An isoleucine on a helix of the target, an ASCH domain-containing protein, met the starting nanobody in two ways, through its greasy side chain and through its backbone. All structures and binding effects described here were computed, and however plausible, none was measured.

Target sequence: MRVLNFYSAVFADQLRNGRKTATIRLGDKSHKYRKNECVLVTIGYQYSPRERIFNAVIDSVEVKRVRDLSPRDIEHDNPEFRRTEEMLHFLEQIYDRKVDLEDTVTVVRFSQIIERPPTIRDRLHGIGGAQN

Starting nanobody, numbered sequentially rather than by an antibody scheme: EVQLLESGGGEVQPGGSLRLSCAASGFTVSRSVMSWYRQAPGKQREWVSVIYGSDNTNYAESVKGRFTISRDNAKNTLYLQMSSLRAEDTAVYYCAKIVIIDDDGKVYWGQGTLVTVKP

This is the structural model for those sequences.
């Protein structure tokens, strides 16, 4: 299973609470990710084991310029941002280079695969309870 | 050139407090993703806390409510205020700048400062 790795533990909270459902990557990454591909979402950095967060399905992969990022692209990548300039500054910070409006980015959208443990009713009757 | 210089480590009793400092040069702390890590003897280096340029912060569960990450933009310095220290907090603490280069995560590390919490 292909890995979708994130390089900051702040993304763990955003990923777990469902607020982060996209990632904006600098460059054309359209050959790394495929629509409908199952991926393992991880967080990892140099000298640390990667933490597994959840399994996901890739909903879309879009290559566009920074200037073409939509408000939804930005919000779904980082719910603390609203404007293209905020995302541009973040990309400059994390990539440690100048980023401008004509630079290419890849927007990867994904949906968490959610599994619930069986309930006591599930084990006794094979299905969930009437109110659930 | 990125340089990170930690200070403020030392010995402390359980329940005590320390403040670690990280003087940065060659880049602007306020425009960077900055973090603290630690490495206990015989263990892998683990993440402790992060601060973004937007001043959003987050913490490892083991330190929430006891540690506070902050920065002084005028001094270009990152801090970790540690309180209610426990024996398991004994480790070398590292200041870090986190970046992505060619799709690889890179961490610029300081040399570390030792924190020892006496048993």
């Amino acid at each position: 299973m292909r890995v979708l790795n994130f390089y900051s533990a702040v993304f763990a909270d955003q990923l777990r609470n469902g607020r982060k459902t996209a990632t904006i990557r600098l460059g054309d990454k359209s050959h790394k990710y495929r629509k409908n591909e199952c991926v393992l979402v991880t967080i990892g950095y140099q000298y640390s084991p990667r933490e597994r967060i959840f399994n996901a399905v890739i909903d879309s992969v879009e290559v566009k310029r920074v200037r073409d990022l939509s408000p939804r692209d930005i919000e779904h990548d980082n719910p603390e941002f609203r404007r293209t300039e905020e995302m541009l500054h973040f990309l400059e910070q994390i990539y440690d280079r100048k980023v401008d409006l004509e630079d290419t980015v890849t927007v990867v959208r994904f949906s968490q695969i959610i599994e619930r443990p069986p309930t006591i009713r599930d084990r006794l009757h094979g299905i969930g309870g009437a109110q659930n | 050139e990125v340089q990170l210089l930690e200070s403020g480590g030392g010995e402390v009793q359980p329940g005590g407090s320390l403040r670690l400092s990280c003087a940065a040069s060659g880049f602007t702390v306020s425009r960077s993703v900055m973090s603290w890590y630690r490495q206990a003897p015989g263990k892998q280096r683990e993440w402790v806390s992060v601060i973004y340029g937007s001043d959003n912060t987050n913490y490892a569960e083991s330190v929430k409510g006891r540690f506070t990450i902050s920065r002084d933009n005028a001094k270009n310095t990152l801090y970790l205020q540690m309180s209610s220290l426990r024996a398991e907090d004994t480790a070398v603490y590292y200041c870090a700048k986190i970046v992505i280069i060619d799709d690889d995560g890179k961490v610029y590390w300081g040399q570390g400062t030792l924190v020892t919490v006496k048993p």

That isoleucine, target I94, touched binder V33 and I100 and shared a backbone hydrogen bond with the latter. In CDR2, Y52 rested against target V10 and F90. In CDR3, K97 paired with target D96, and D103 with target K29 and K32. Each step was made on the best design so far, the parent.

Step 1 set the V33I and Y52F variant against the parent, and its predicted binding was inferior. Isoleucine added bulk beside target I94, while phenylalanine lacked the hydroxyl of Y52, which had hydrogen-bonded to target S8. Either could have hurt, but the variant had no reliable pose to inspect.

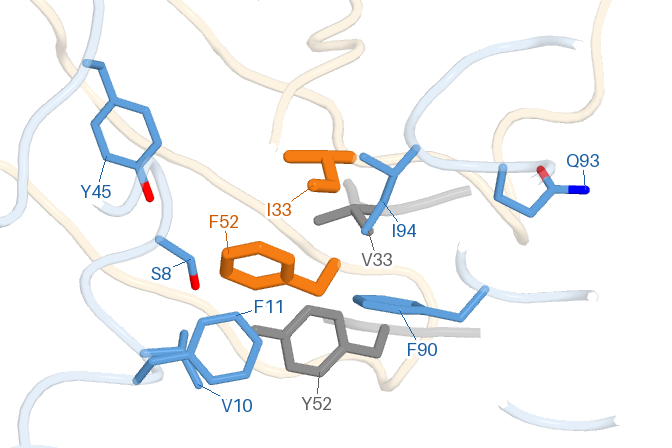
Y52F and V33I, old side chains gray and new ones orange, with target S8, V10, F90 and I94 in blue. The close-ups each come from a single predicted structure, whose polar contacts are dashed; the text goes by what most predictions agree on, which may be fewer bonds.

With S32E and D103N in step 2, computed binding strength shrank. Binder S32 had only grazed target Q93, whereas D103 had bridged two lysines. Removing its charge was a plausible cost, though the new complex was too uncertain to confirm this.

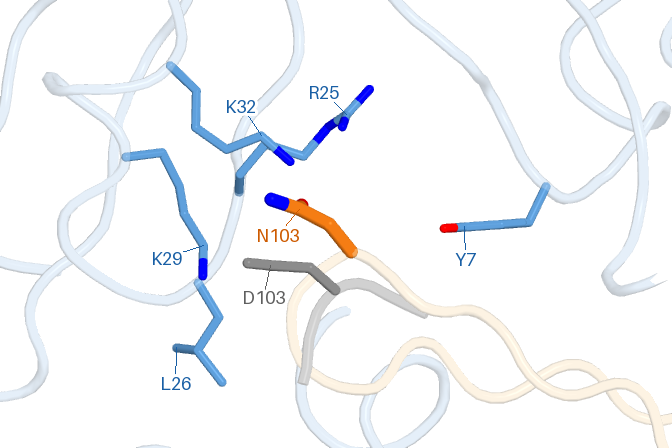
D103N near target K29 and K32.

Step 3 modified the binder through D104F and G105F, and its predicted affinity fell. Neither original residue had made much contact. Two adjacent rings may have crowded the loop near target Y7 and Q46, but the variant could not be placed with confidence.

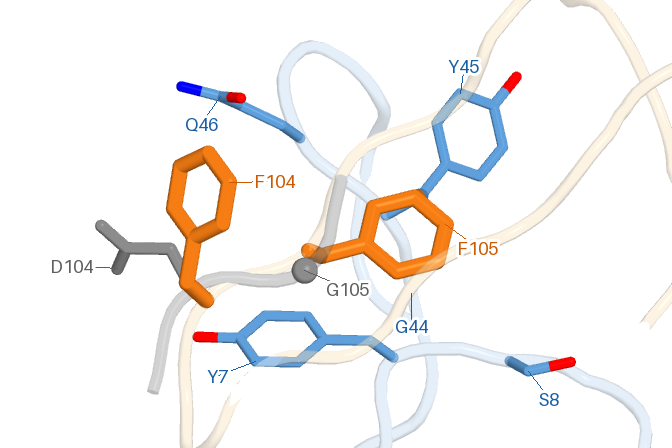
G105F and D104F beside target Y7, Y45 and Q46.

In step 4, N58F and V107S left the nanobody a weaker binder in the model. N58 had brushed target A9 and V10, and V107 had brushed target Y45 and Q46. Such light contacts did not explain the loss, and no dependable pose emerged.

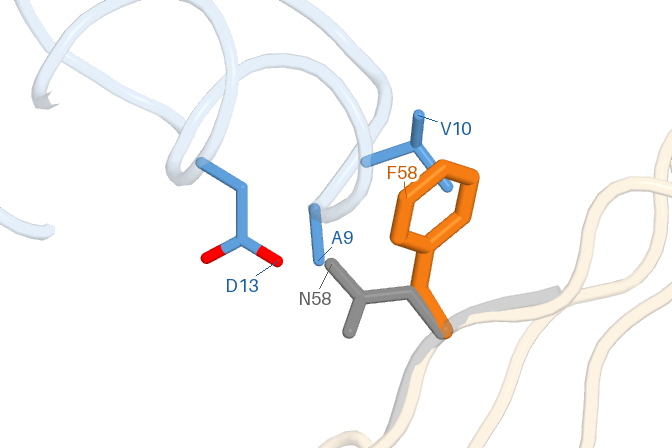
N58F, laid onto the parent's pose, near target A9, V10 and D13.

The substitutions of step 5, S54L and D104E, were estimated to boost binding greatly. Neither position had held a steady contact before. Now L54 lay against target H89, and E104, one methylene longer than aspartate, formed a salt bridge with target R50. Elsewhere, binder V33 met target F90, while Y52 and N56 gained hydrogen bonds to target N78 and E80, respectively. The credit could not be divided, and both substitutions entered the new parent.

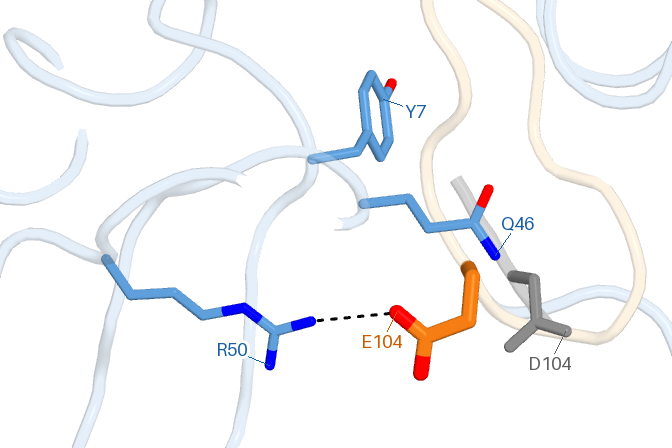
D104E with target Y7, Q46 and R50.

In step 6, D103Y and G105H seemed to leave predicted affinity lower. H105 added packing against target F6, Y7 and Y45 and a hydrogen bond to the Y7 backbone. Y103, however, merely leaned on target K29, and losing both lysine salt bridges may have outweighed those gains.

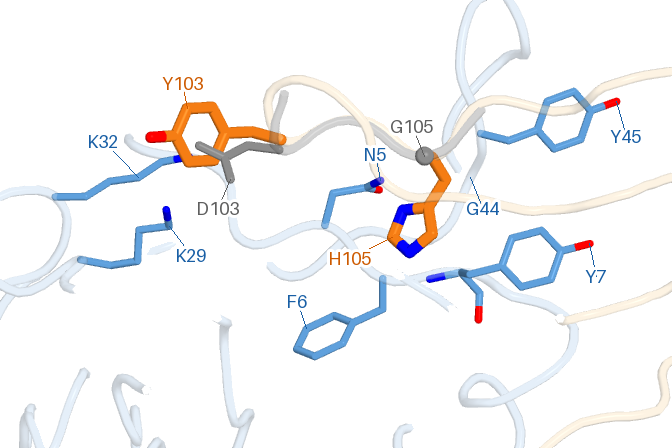
G105H and D103Y among target F6, Y7, K29, K32 and Y45.

Compared with the parent, the G53L and V99Y variant of step 7 was modelled as far inferior. The G53 backbone had bonded to target Q93, and V99 had sat against target Y95 and D96. Larger side chains may not have fitted, although no trustworthy pose showed a clash.

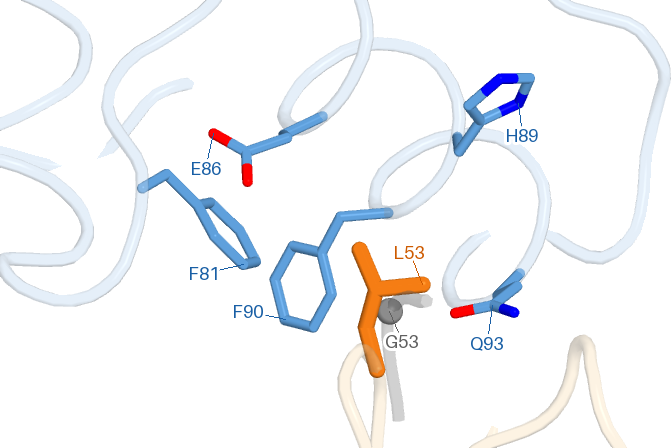
G53L beside target H89, F90 and Q93.

For I100F and V107I in step 8, predicted binding strength shrank sharply. F100 kept the contacts with target Y7, I94 and Y95, and I107 still touched target Y45. Only the packing of binder I98 against target S8 disappeared, so the contacts hardly explained so large a drop.

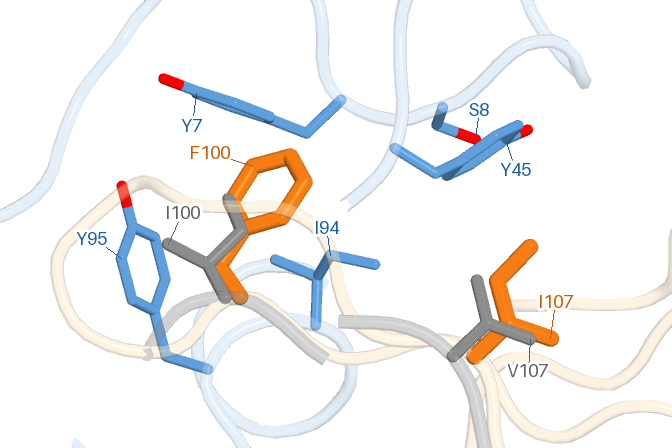
I100F and V107I with target Y7, Y45, I94 and Y95.

Step 9 introduced V99I and I100F, and computed affinity fell steeply. I99 kept target D96 but lost Y95, F100 retained its neighbours, and binder I98 again left target S8. The shared I100F suggested that a ring suited this spot poorly, though it was never tried alone.

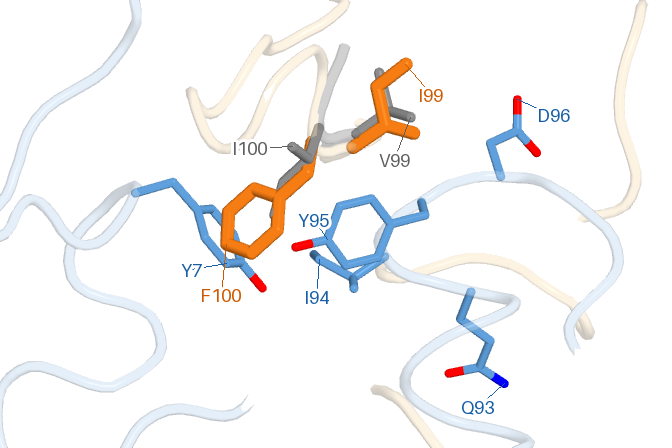
I100F and V99I near target I94, Y95 and D96.

Y52D and I100Y, in step 10, made for a much weaker predicted binder, with no credible pose. Y52 had packed against target V10, F81 and F90 and hydrogen-bonded to N78 and E80. Aspartate removed that ring and probably put like charge near target E80, while position 100 again received an aromatic.

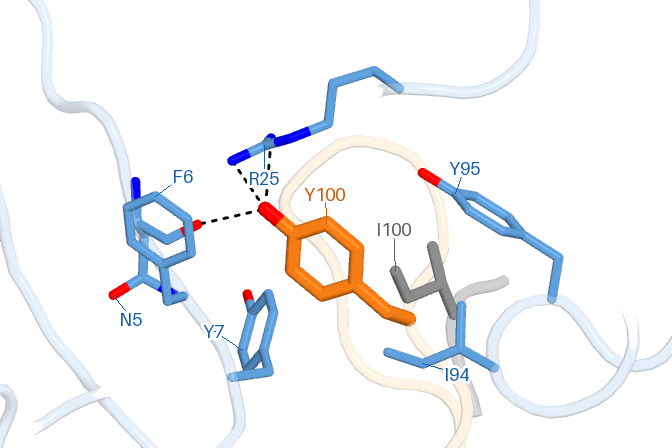
I100Y with target Y7, I94 and Y95.

The model estimated that G53N and G105L diminished binding in step 11. Both kept their backbone hydrogen bonds, with N53 now touching target H89 and L105 touching target Y7 and Y45. Yet binder L54, V33 and I98 lost contact with target H89, F90 and S8, respectively. Filling the glycine positions may have displaced existing packing.

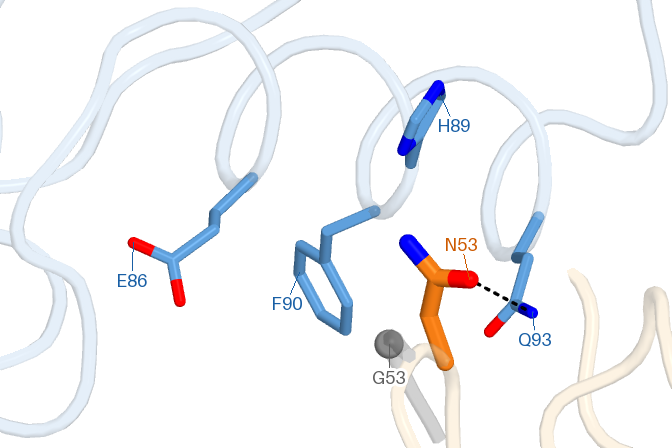
G53N beside target E86, H89, F90 and Q93.

In step 12, N56T and E104D appeared to leave computed affinity lower. T56 touched target E80 without the former hydrogen bond, and D104 lay against target Q46 instead of pairing with R50. The shorter acid probably could not reach the arginine.

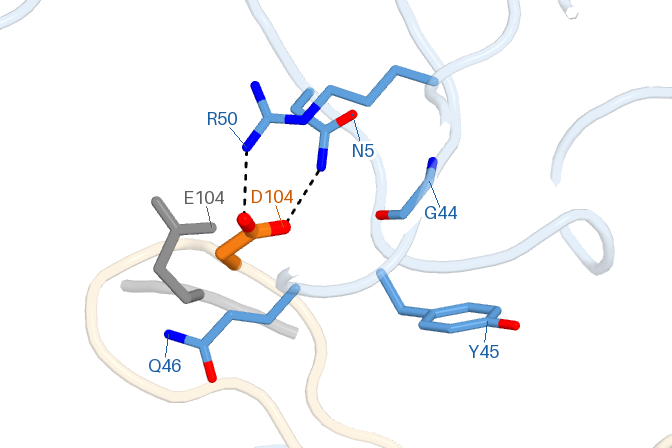
E104D near target Q46 and R50.

Step 13 set V99T and E104G against the parent, and predicted binding was inferior. Threonine, valine's polar counterpart, gave up most of the packing at target Y95 and D96, and glycine had no charge to offer target R50. Binder I98 also slipped off target I94. Any of these losses could have contributed.

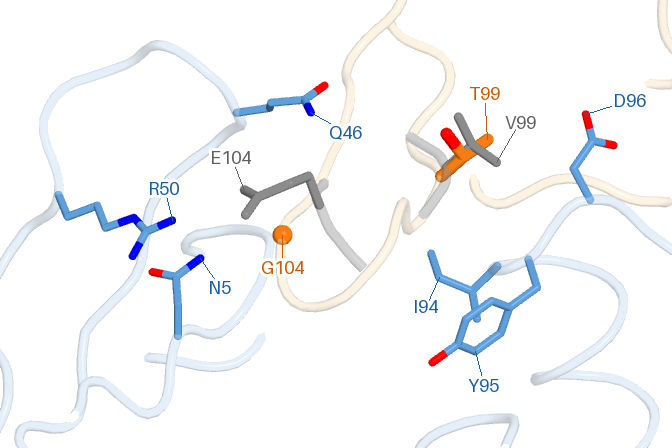
V99T and E104G with target R50, I94, Y95 and D96.

With L54F and N58R in step 14, modelled binding strength grew. F54 kept target H89 and extended to E86. Where N58 had only skimmed the surface, R58 formed salt bridges with target D13 and E80 and lay along Q14. A long cation seemed well matched to those two acids, though the ring may also have helped. This variant became the parent.

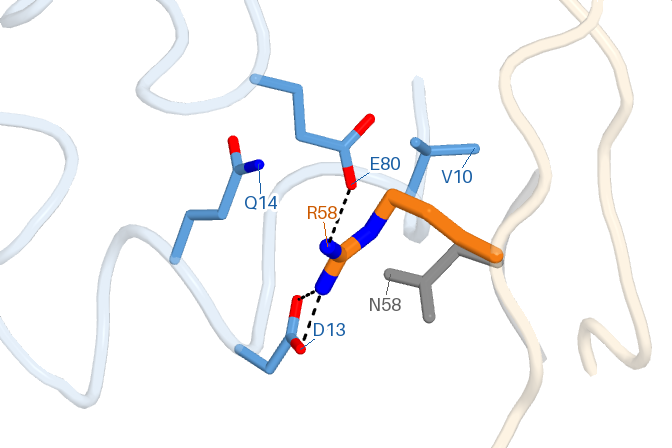
N58R among target V10, D13, Q14 and E80.

Step 15 brought in R31S and I98L, and predicted affinity held about steady. Position 31 stayed at the fringe of target Q93, while position 98 exchanged target I94 for Y7, apparently an even trade of hydrophobic contacts. Neither substitution was carried forward.

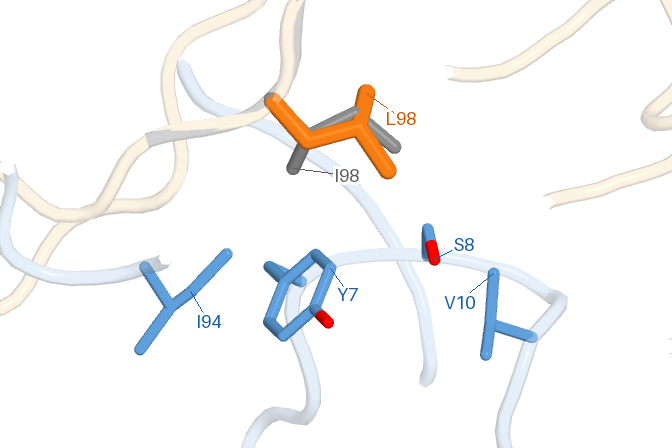
I98L with target Y7, S8, V10 and I94.

In step 16, I98Y and D103T left a binder expected to be weaker. Y98 moved from target I94 to Y7 and Y45, and T103 scarcely reached target K32. As in the other variants with a neutral residue at 103, forfeiting the lysine salt bridges was a likely cost.

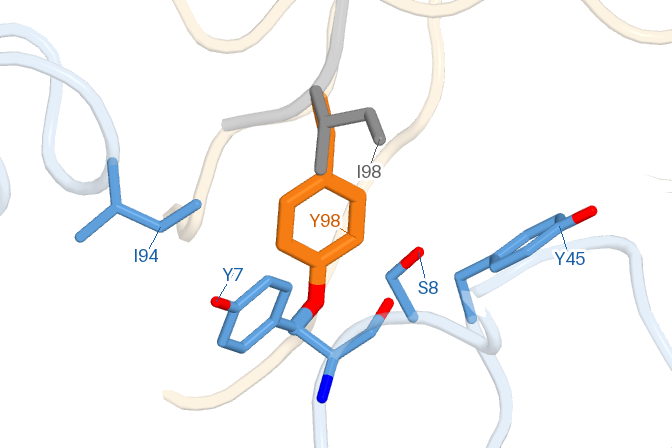
I98Y near target Y7, Y45 and I94.

R58D and V99I, in step 17, were estimated to diminish binding greatly. D58 replaced two salt bridges with a negative charge close to target D13, and I99 again lost target Y95. The pose shifted, taking binder W47 and V50 off target V10 and breaking the bond from Y52 to target E80. Charge repulsion plausibly contributed.

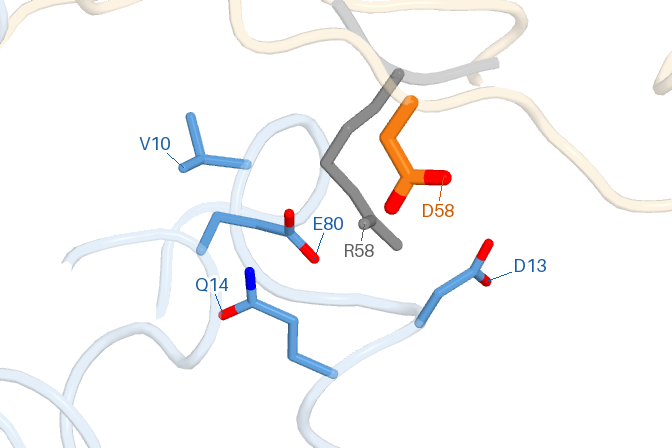
R58D beside target V10, D13, Q14 and E80.

In step 18, N56D and R58W seemed to leave predicted affinity far lower. W58 covered target V10 and E80 but formed no salt bridges, and D56 found no stable partner. Binder V33, W47 and V50 lost packing, although G105 gained a hydrogen bond to target Y7. Bulk apparently could not replace charge at this acidic patch, and the added aspartate may have worsened the mismatch.

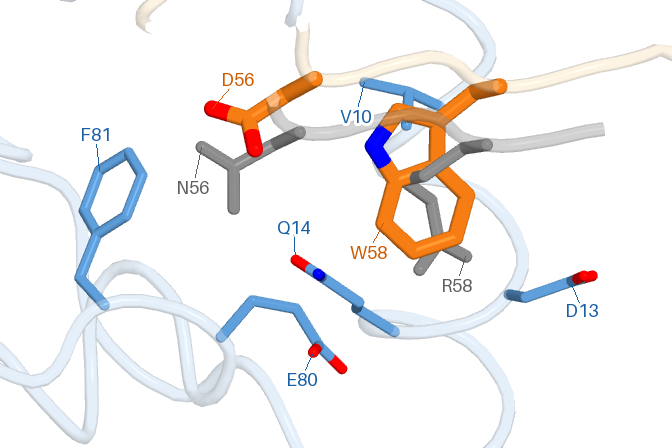
R58W and N56D with target V10, D13, E80 and F81.

The best design was that of step 14, which carried S54F, N58R and D104E relative to the start. It was predicted to bind far better than the starting nanobody, with a confidently modelled interface.

Final sequence: EVQLLESGGGEVQPGGSLRLSCAASGFTVSRSVMSWYRQAPGKQREWVSVIYGFDNTRYAESVKGRFTISRDNAKNTLYLQMSSLRAEDTAVYYCAKIVIIDDEGKVYWGQGTLVTVKP

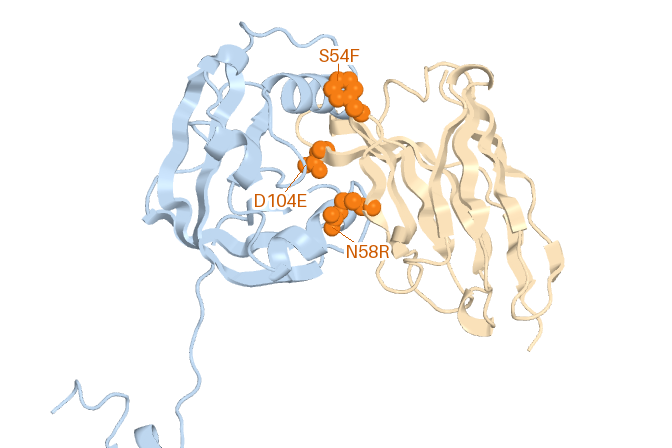
The whole final complex, target pale blue and binder pale orange, with the S54F, N58R and D104E side chains as orange spheres.

The predictions favored a hydrophobic centre ringed by matched charges, although substitutions always came in pairs and individual roles remained inferences. At the centre, aliphatic side chains at binder positions 33, 98, 99 and 100 covered target F90, I94 and Y95. Binder Y52 supplied both a ring and a hydrogen-bonding hydroxyl, and leucine or phenylalanine at 54 met target H89. Around them, the preferred design offered R58 to target D13 and E80, K97 to target D96, D103 to target K29 and K32, and the long acid E104 to target R50. Glycines at binder 53 and 105 made backbone hydrogen bonds without adding bulk.

The changes to avoid, by the same predictions, were aromatics at binder 100, side chains on those two glycines, replacing Y52 or V99, neutralizing 103, shortening 104, and putting an acid or a large ring at 58. Added contacts did not make up for lost salt bridges in any variant tried.